# Reading side-chain substitutions in a minibinder against a ChrR-like protein

An isoleucine at the very end of the target chain was the most distinctive residue of this site, offering a binder both a greasy side chain and backbone for hydrogen bonding. The target was a Sorangium protein similar to the transcription negative regulator ChrR, or possibly one domain of it. All structures and outcomes here came from computation, and none was measured in a laboratory.

Target sequence: MPVQLPFIIANVATMAAHPESVPWRRLREGVEIHRLYGSSDAGASAALLRYAPGASVPQHVHRGHEHIFVLTGSQSDERGHHRAGTLVMNAPGSRHSVSSAEGCIVLAIWEQPVVFI

Starting minibinder, 92 residues: DKALEKEIKSFWKLDRKLLKKDGDKIIKAVEGKSKKEAEKIFKREFKKAGFSPSHAKNQADYWAGMKLDDIKEMAEAAKKGVDSPLLFSGII

Predicted complex (target, then binder):
């Protein structure tokens, strides 16, 4: 029953501004995650993602809407270069790969997890 | 929409089957290898398990960048009939 109540995370921007205090978990070389709510199994979730300079993620497909808000730095995909303050929405069925030359921290919100296909 | 969801379920079934059946062998084969060598091994094994070319390529790229201990965690979860959170990583 854990997610029936309002769920408030008041300091997301502060986390991005002071990333050394965030308990990052490594997902792969150059990419770390700090999950804010939800699980990765099959439902809505949100996390902070941190890309080291030069990091990338291979092509994946979105099952549901994915919203990416760039908090620091920038990242690039096939649609362009997205700097801090940019909101990107990736619609269900869309595919892309992502890279970050300078590194970035983003807030990611998923209706459903992605798959690498 | 319906076709995509069915395709994704099919791919997850292949992932679970591969991890349960061949996970330990694949982990041993990539232990100590460079990232590039591990990627080639993953891709080969994924194709043998029935992955489409795109699924094999992209997942091999992703797995080659993971810590081997995280892949071990996925394999152990598959043996218990459950999914590791790492299987559904919500990366972009």
């Amino acid at each position: 029953m854990p997610v029936q109540l309002p769920f408030i995370i008041a300091n997301v921007a502060t986390m991005a501004a002071h990333p050394e205090s965030v308990p990052w978990r490594r997902l792969r070389e150059g990419v770390e995650i700090h999950r804010l709510y939800g699980s990765s199994d099959a439902g809505a979730s949100a996390a902070l993602l941190r890309y080291a300079p030069g990091a990338s993620v291979p092509q994946h497909v979105h099952r549901g809407h994915e919203h990416i808000f760039v908090l620091t730095g920038s990242q690039s995909d096939e649609r362009g270069h997205h700097r801090a303050g940019t909101l990107v929405m990736n619609a269900p069925g869309s595919r892309h790969s992502v890279s970050s030359a300078e590194g970035c921290i983003v807030l990611a919100i998923w209706e459903q997890p992605v798959v690498f296909i | 929409d319906k076709a995509l969801e069915k395709e994704i379920k099919s791919f997850w079934k292949l992932d679970r089957k591969l991890l349960k059946k061949d996970g330990d062998k694949i982990i041993k084969a990539v232990e100590g290898k460079s990232k590039k060598e591990a990627e080639k091994i993953f891709k080969r094994e994924f194709k043998k398990a029935g992955f489409s070319p795109s699924h094999a390529k992209n997942q091999a790229d992703y797995w080659a960048g993971m810590k081997l201990d995280d892949i071990k965690e996925m394999a152990e979860a598959a043996k218990k009939g459950v999914d590791s959170p790492l299987l559904f990583s919500g990366i972009i």

The binder's first helix lay against target Val61, Arg63, Val115 and that terminal Ile117. Its third helix ran from Ile117 past target Pro58 to Arg28 and Glu29, while its final loop reached target Leu27, Ser40 and Asp41. Each variant was made from, and compared with, the best design up to that point, called the parent.

## p.Asn58Leu + p.Gly90Met

Binder Asn58, in helix 3, rested on target Gln59 and hydrogen-bonded to the Ile117 backbone. Gly90, in the binder's final loop, grazed target Trp110 and Val114.

Predicted binding was reduced. No reliable pose emerged to separate the two effects, although a leucine side chain could not have kept asparagine's hydrogen bond.

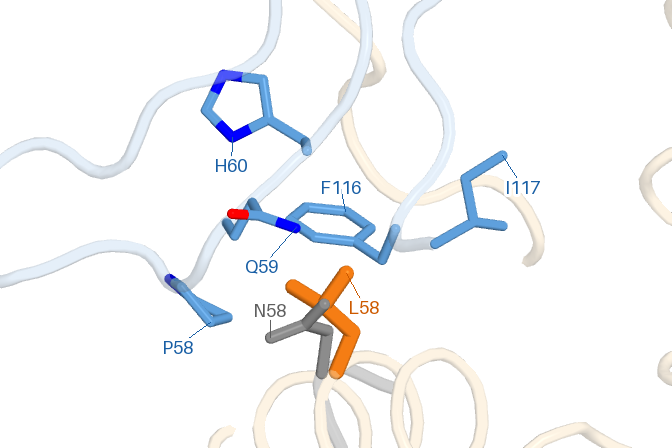
The p.Asn58Leu substitution is overlaid on the parent's pose, with the old side chain gray, the new one orange, and target residues including Gln59 and Ile117 blue. Only one of the repeated predictions is pictured each time, with dashes for its possible hydrogen bonds; the description keeps to bonds found in a majority of the models.

## p.Glu7Tyr

Glu7, in binder helix 1, made only glancing contact with target Ile117.

Tyrosine was predicted to be harmful, and the binder could not be placed with confidence. Losing a negative charge near target Arg95 was one possible cause.

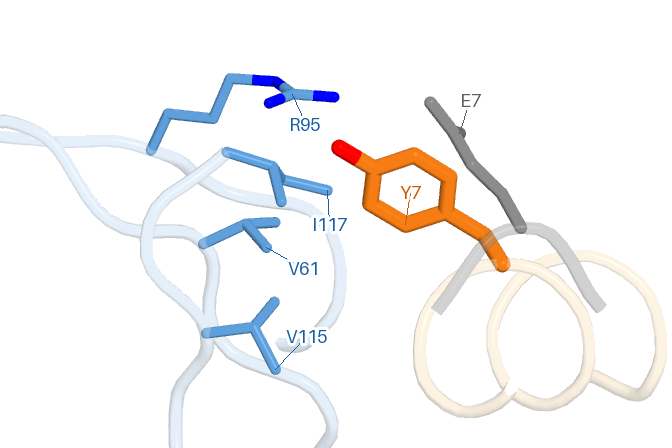
The p.Glu7Tyr substitution is laid onto the parent's pose near target Val61, Arg95, Val115 and Ile117.

## p.Trp12Asp + p.Asn58Ser

Binder Trp12 brushed target Arg63 and Val115, while binder Asn58 linked target Gln59 and Ile117.

The pair gave a predicted loss, with no dependable pose. Serine may have been too short to replace asparagine, or removing the large indole may have unsettled helix 1.

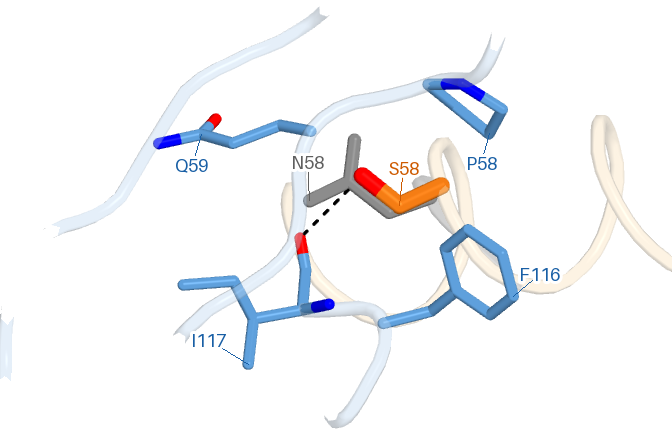
The p.Asn58Ser substitution is shown with target Pro58, Gln59, Phe116 and Ile117.

## p.Phe11Val + p.Lys67Leu

Phe11, in binder helix 1, leaned on target Ile117. Lys67, in the loop after helix 3, lay against target Arg26.

The result was a large predicted gain, and this variant became the parent. Val11 and Leu67 kept the same partners. Binder Glu7 settled against Ile117, Asn58 moved its hydrogen bond to the target Gln59 backbone, and binder Tyr62 left target Arg28 and Pro58. Valine plausibly gave Ile117 more room, while leucine removed a positive charge beside an arginine, but neither could be credited alone.

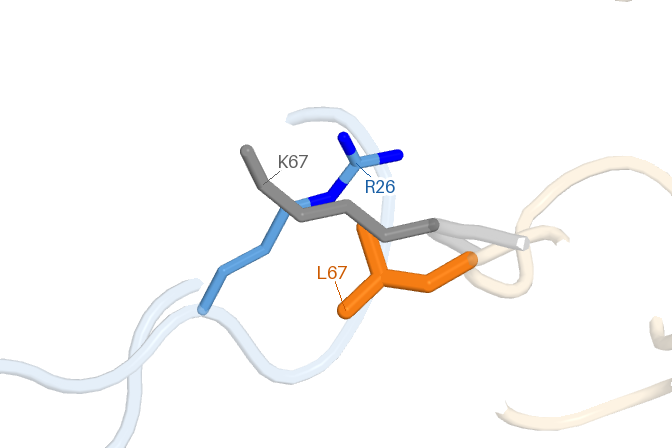
The p.Lys67Leu substitution is shown beside target Arg26.

## p.Glu5Asp + p.Ser89His

Glu5, in binder helix 1, formed a salt bridge with target Arg63. Ser89, in the final loop, skimmed target Pro113, Val114 and Phe116.

Predicted binding was essentially unchanged, so the parent stayed. Asp5 preserved the bridge and His89 lay against target Ser40 and Pro113, with no evident net benefit.

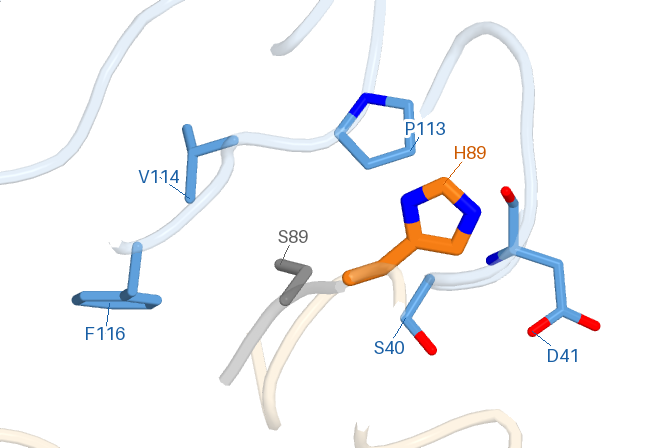
The p.Ser89His substitution appears among target Ser40, Asp41, Pro113, Val114 and Phe116.

## p.Ile92Val

The binder's last residue, Ile92, touched target Ser40 and hydrogen-bonded through its backbone to target Arg25.

Shortening it was predicted to be harmless, though the change was not kept. Val92 still met Ser40, but the Arg25 bond disappeared, as did the salt bridge from binder Asp61 to target Arg28. Those interactions seemed dispensable.

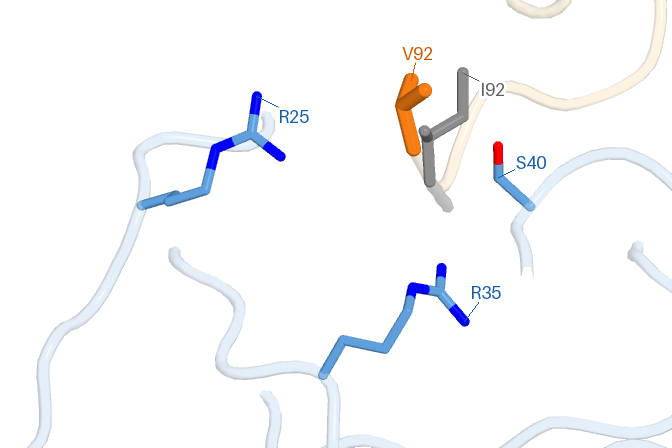
The p.Ile92Val substitution is shown with target Arg25, Arg35 and Ser40.

## p.Ser89Gly + p.Ile92Val

Binder Ser89 sat at the fringe of target Pro113, Val114 and Phe116, and binder Ile92 contacted target Arg25 and Ser40.

The predicted effect was negative. Gly89 made only faint contact, and Val92 moved to target Val57 and His60. Since valine alone had been tolerated, glycine's flexibility may have loosened the loop.

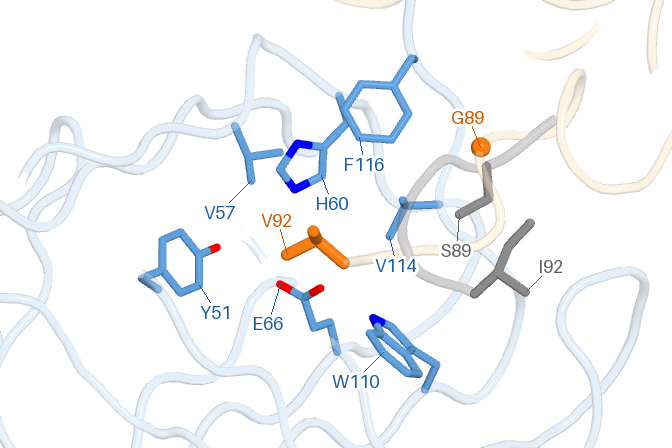
The p.Ser89Gly + p.Ile92Val pair appears near target Val57, His60, Val114 and Phe116, with the parent laid onto the new pose.

## p.Ile8Asn + p.Ile92Tyr

Ile8, in binder helix 1, nestled among target Val61, Arg63 and Val115. Binder Ile92 lay by target Arg25 and Ser40.

Predicted binding was sharply reduced, and the pose became uncertain. A polar amide probably suited the largely hydrophobic patch poorly, though the bulky terminal tyrosine could also have contributed.

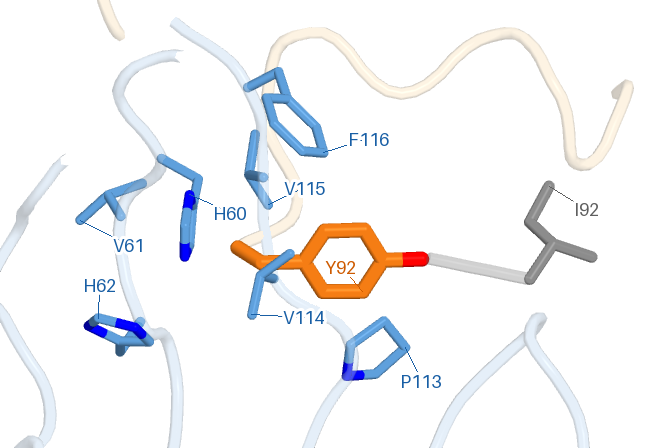
The p.Ile92Tyr substitution is overlaid on the parent's pose near target His60, His62, Val114 and Phe116.

## p.Glu5Asp + p.Tyr62Phe

Binder Glu5 paired with target Arg63, and Tyr62, in binder helix 3, rested against target Phe116.

Together the substitutions were predicted to destabilize the complex severely. Phe62 touched target Pro58 and Phe116, but Asp5 had no lasting partner and binder Asn58 came away from Ile117. Aspartate had held its bridge earlier, which pointed to the phenylalanine or to the combination.

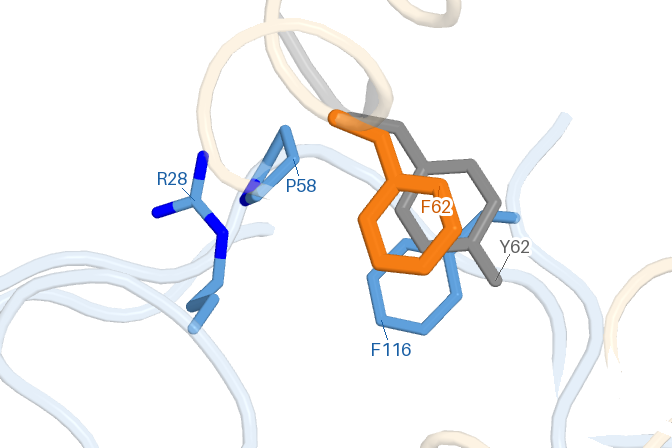
The p.Tyr62Phe substitution is shown with target Arg28, Pro58 and Phe116.

## p.Tyr62Asn

Here binder Tyr62 alone was replaced, removing the ring that lay on target Phe116.

Predicted binding improved, and Asn62 was carried forward. It still touched Phe116 and hydrogen-bonded to target Arg28 through both side chain and backbone. Binder Gln59 gained a bond to the Phe116 backbone, and binder Gly90 paired backbones with target Val114, although binder Asp61 lost its bridge to Arg28. A compact amide apparently suited the arginine while letting neighbours reach the target's tail.

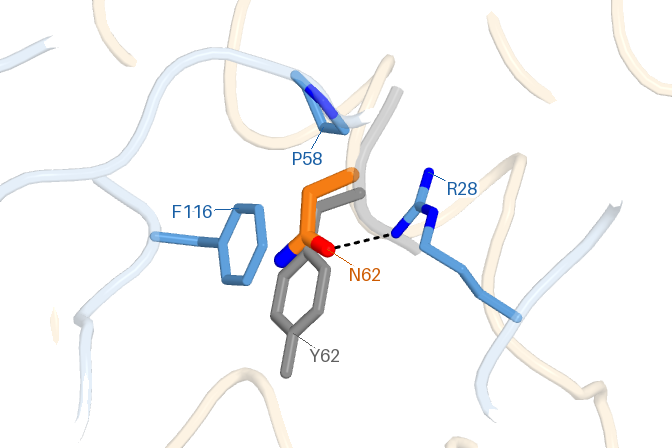
The p.Tyr62Asn substitution appears beside target Arg28, Pro58 and Phe116.

## p.Val11Leu

Binder Val11 sat against target Ile117, and leucine lengthened it by a carbon.

This brought a predicted loss. Leu11 still reached Ile117, but binder Gln59 and Gly90 lost their bonds to the target's tail. The extra bulk may have nudged that tail out of position.

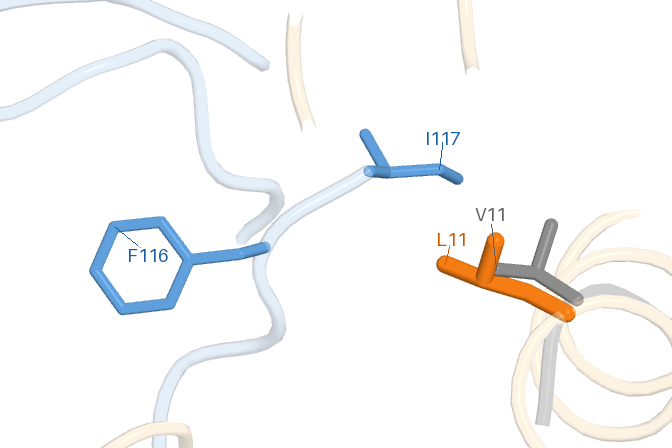
The p.Val11Leu substitution is shown with target Phe116 and Ile117.

## p.Asp61Lys + p.Phe88Lys

Asp61, in binder helix 3, contacted target Pro58. Phe88, in the final loop, only brushed target Val114 and Val115.

The predicted effect was positive, and both lysines entered the parent. Lys61 kept Pro58 and bonded through its backbone to target Arg28, while Lys88 stayed peripheral. Binder Lys35 also no longer sat close to Arg28, perhaps easing repulsion. Neither new lysine formed a salt bridge with the target, so the benefit may have been indirect, and their shares were unresolved.

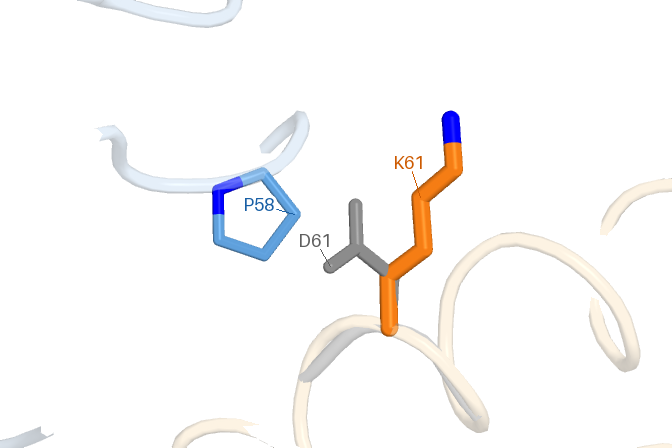
The p.Asp61Lys substitution is shown next to target Pro58.

## p.Glu5Tyr + p.Asn58Ile

Binder Glu5 bridged to target Arg63. Binder Asn58 lay against target Gln59 and Ile117, hydrogen-bonding to the former's backbone.

A large predicted loss followed. Tyr5 found no stable contact, and Ile58 retained the packing without the bond. Giving up polar anchors on both helices probably explained the drop.

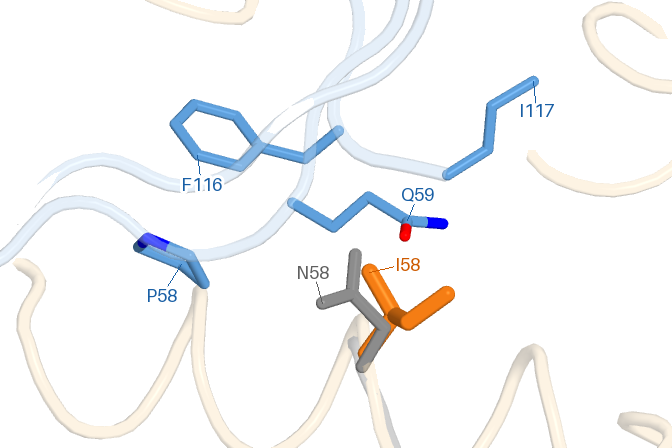
The p.Asn58Ile substitution appears among target Pro58, Gln59, Phe116 and Ile117.

## p.Trp12Arg + p.Asn62Phe

Binder Trp12 rested on target Val115, while binder Asn62 bonded to target Arg28 and touched Phe116.

The pair was predicted to be harmful. Arg12 put a positive charge near target Arg63. Phe62 kept its backbone bond and the Phe116 contact but had no side-chain bond to Arg28, and binder Gln59 and Gly90 lost their bonds to the tail. Repulsion, crowding or both could have been responsible.

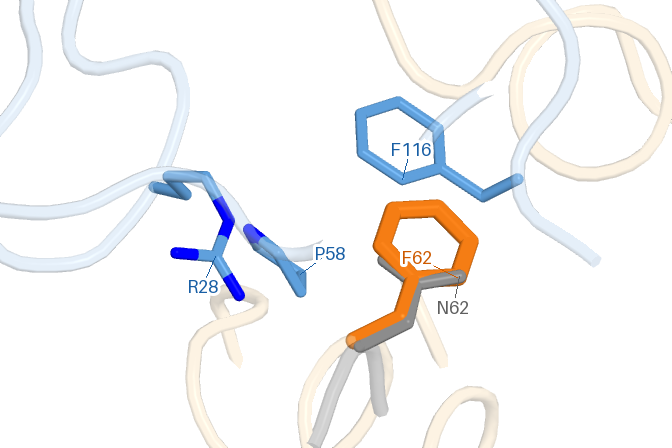
The p.Asn62Phe substitution is shown with target Arg28, Pro58 and Phe116.

## p.Val11Ile + p.Gly65Glu

Binder Val11 met target Ile117, and Gly65, in helix 3, paired backbones with target Glu29.

Predicted binding was reduced, even though Glu65 kept that pairing and added a salt bridge to target Arg28. Ile11 merely grazed the target's tail, and binder Gln59 and Lys61 lost hydrogen bonds. Accommodating the larger side chains seemingly cost more than the bridge returned.

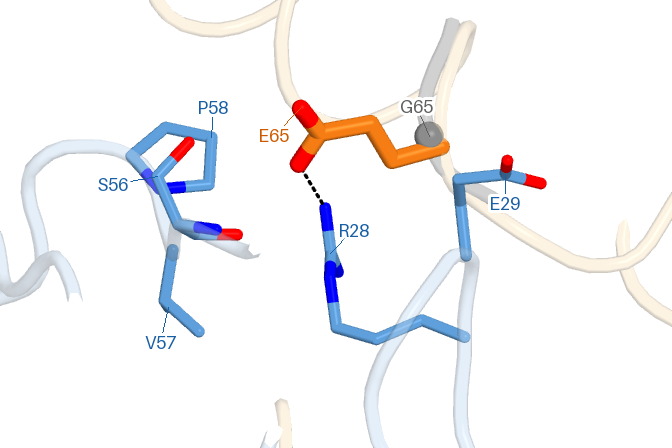
The p.Gly65Glu substitution appears near target Arg28, Glu29 and Pro58.

## p.Asn62Met + p.Ser89His

Binder Asn62 engaged target Arg28 and Phe116, and in this parent binder Ser89 bonded to the target Ser40 backbone.

These changes were predicted to destabilize the complex. His89 bonded to the backbones of target Asp41 and Val114. Met62 lay on target Pro58 and Phe116 without a side-chain bond to Arg28, and the tail bonds from binder Gln59 and Gly90 vanished. Histidine had been tolerated in an earlier pair, making methionine the likelier cause.

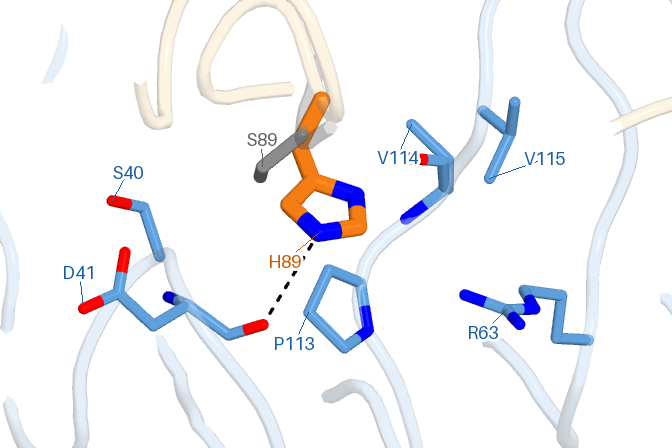
The p.Ser89His substitution is shown with target Ser40, Asp41, Pro113 and Val114.

## p.Ser89Ala + p.Ile92Val

Binder Ser89 and Ile92 both contacted target Ser40, and the Ile92 backbone bonded to target Arg25.

The predicted effect was about neutral, and the parent was retained. Ala89 met target Asp41 and Pro113, while Val92 shifted to target Val57, His60 and Phe116. The loop appeared to exchange one set of contacts for a comparable one.

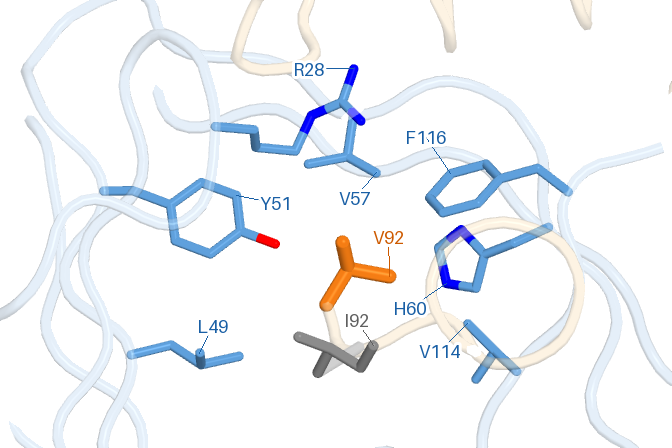
The p.Ile92Val substitution appears near target Val57, His60 and Phe116, with the parent laid onto the new pose.

## p.Ile8Val + p.Lys61Gly

Binder Ile8 spanned target Val61, Arg63 and Val115. Binder Lys61 touched target Pro58 and bonded through its backbone to Arg28.

The outcome was a predicted loss. Val8 reached only Val115, and Gly61 scarcely met Arg28 or Pro58. Thinner packing was a likely reason, and glycine may also have weakened helix 3.

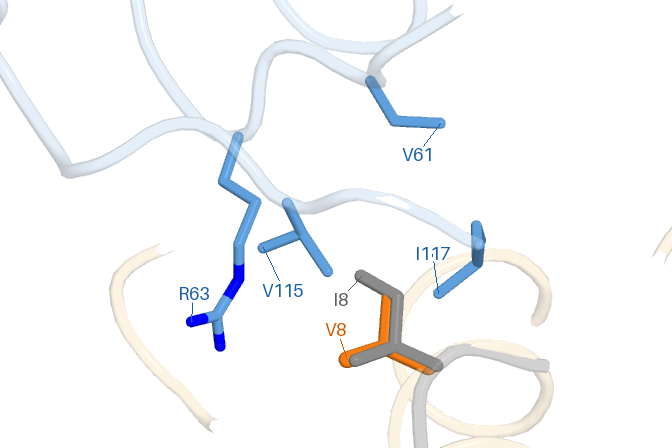
The p.Ile8Val substitution is shown with target Val61, Arg63, Val115 and Ile117.

## The resulting design and what the predictions favored

The best design carried p.Phe11Val + p.Asp61Lys + p.Tyr62Asn + p.Lys67Leu + p.Phe88Lys. It had a confidently modelled interface and a large predicted gain over the start.

Final sequence: DKALEKEIKSVWKLDRKLLKKDGDKIIKAVEGKSKKEAEKIFKREFKKAGFSPSHAKNQAKNWAGMLLDDIKEMAEAAKKGVDSPLLKSGII

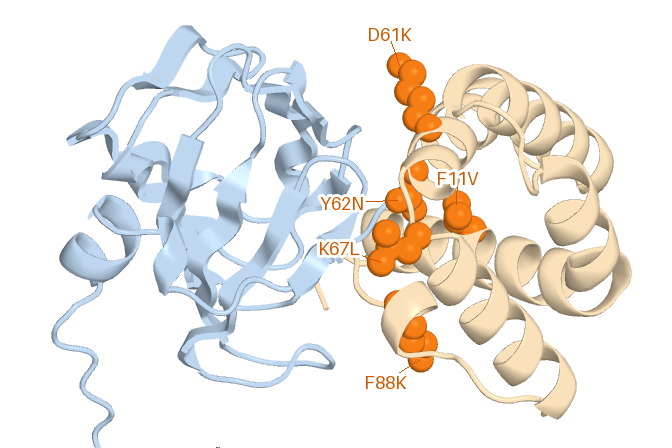
The whole final complex is shown with the target pale blue, the binder pale orange, and side chains that differ from the start as orange spheres.

The predictions favored a binder that held the target's tail, Val114 through Ile117, with closely sized hydrophobic side chains and hydrogen bonds to its backbone. In binder helix 1, that meant isoleucine at position 8, compact valine at 11 and tryptophan at 12, with acids at 5 and 7 facing target Arg63 and Arg95.

In helix 3, they favored small amides: Asn58 for the target Gln59 backbone and Asn62 for target Arg28. Binder Lys61, Gly65, Leu67 and Lys88 belonged to the preferred set, but like most positions were examined only in pairs. The preferences for Glu7, Val11 and Asn62 had the cleanest support, from single substitutions. Binder positions 89 and 92 were more forgiving.

The predictions disfavored variants with hydrophobic replacements at binder 58 or 62, more bulk at 11, a smaller or polar residue at 8, a charge at 12, or glycine at 61 or 89. Added packing or a new salt bridge did not compensate when hydrogen bonds to the target's tail were lost.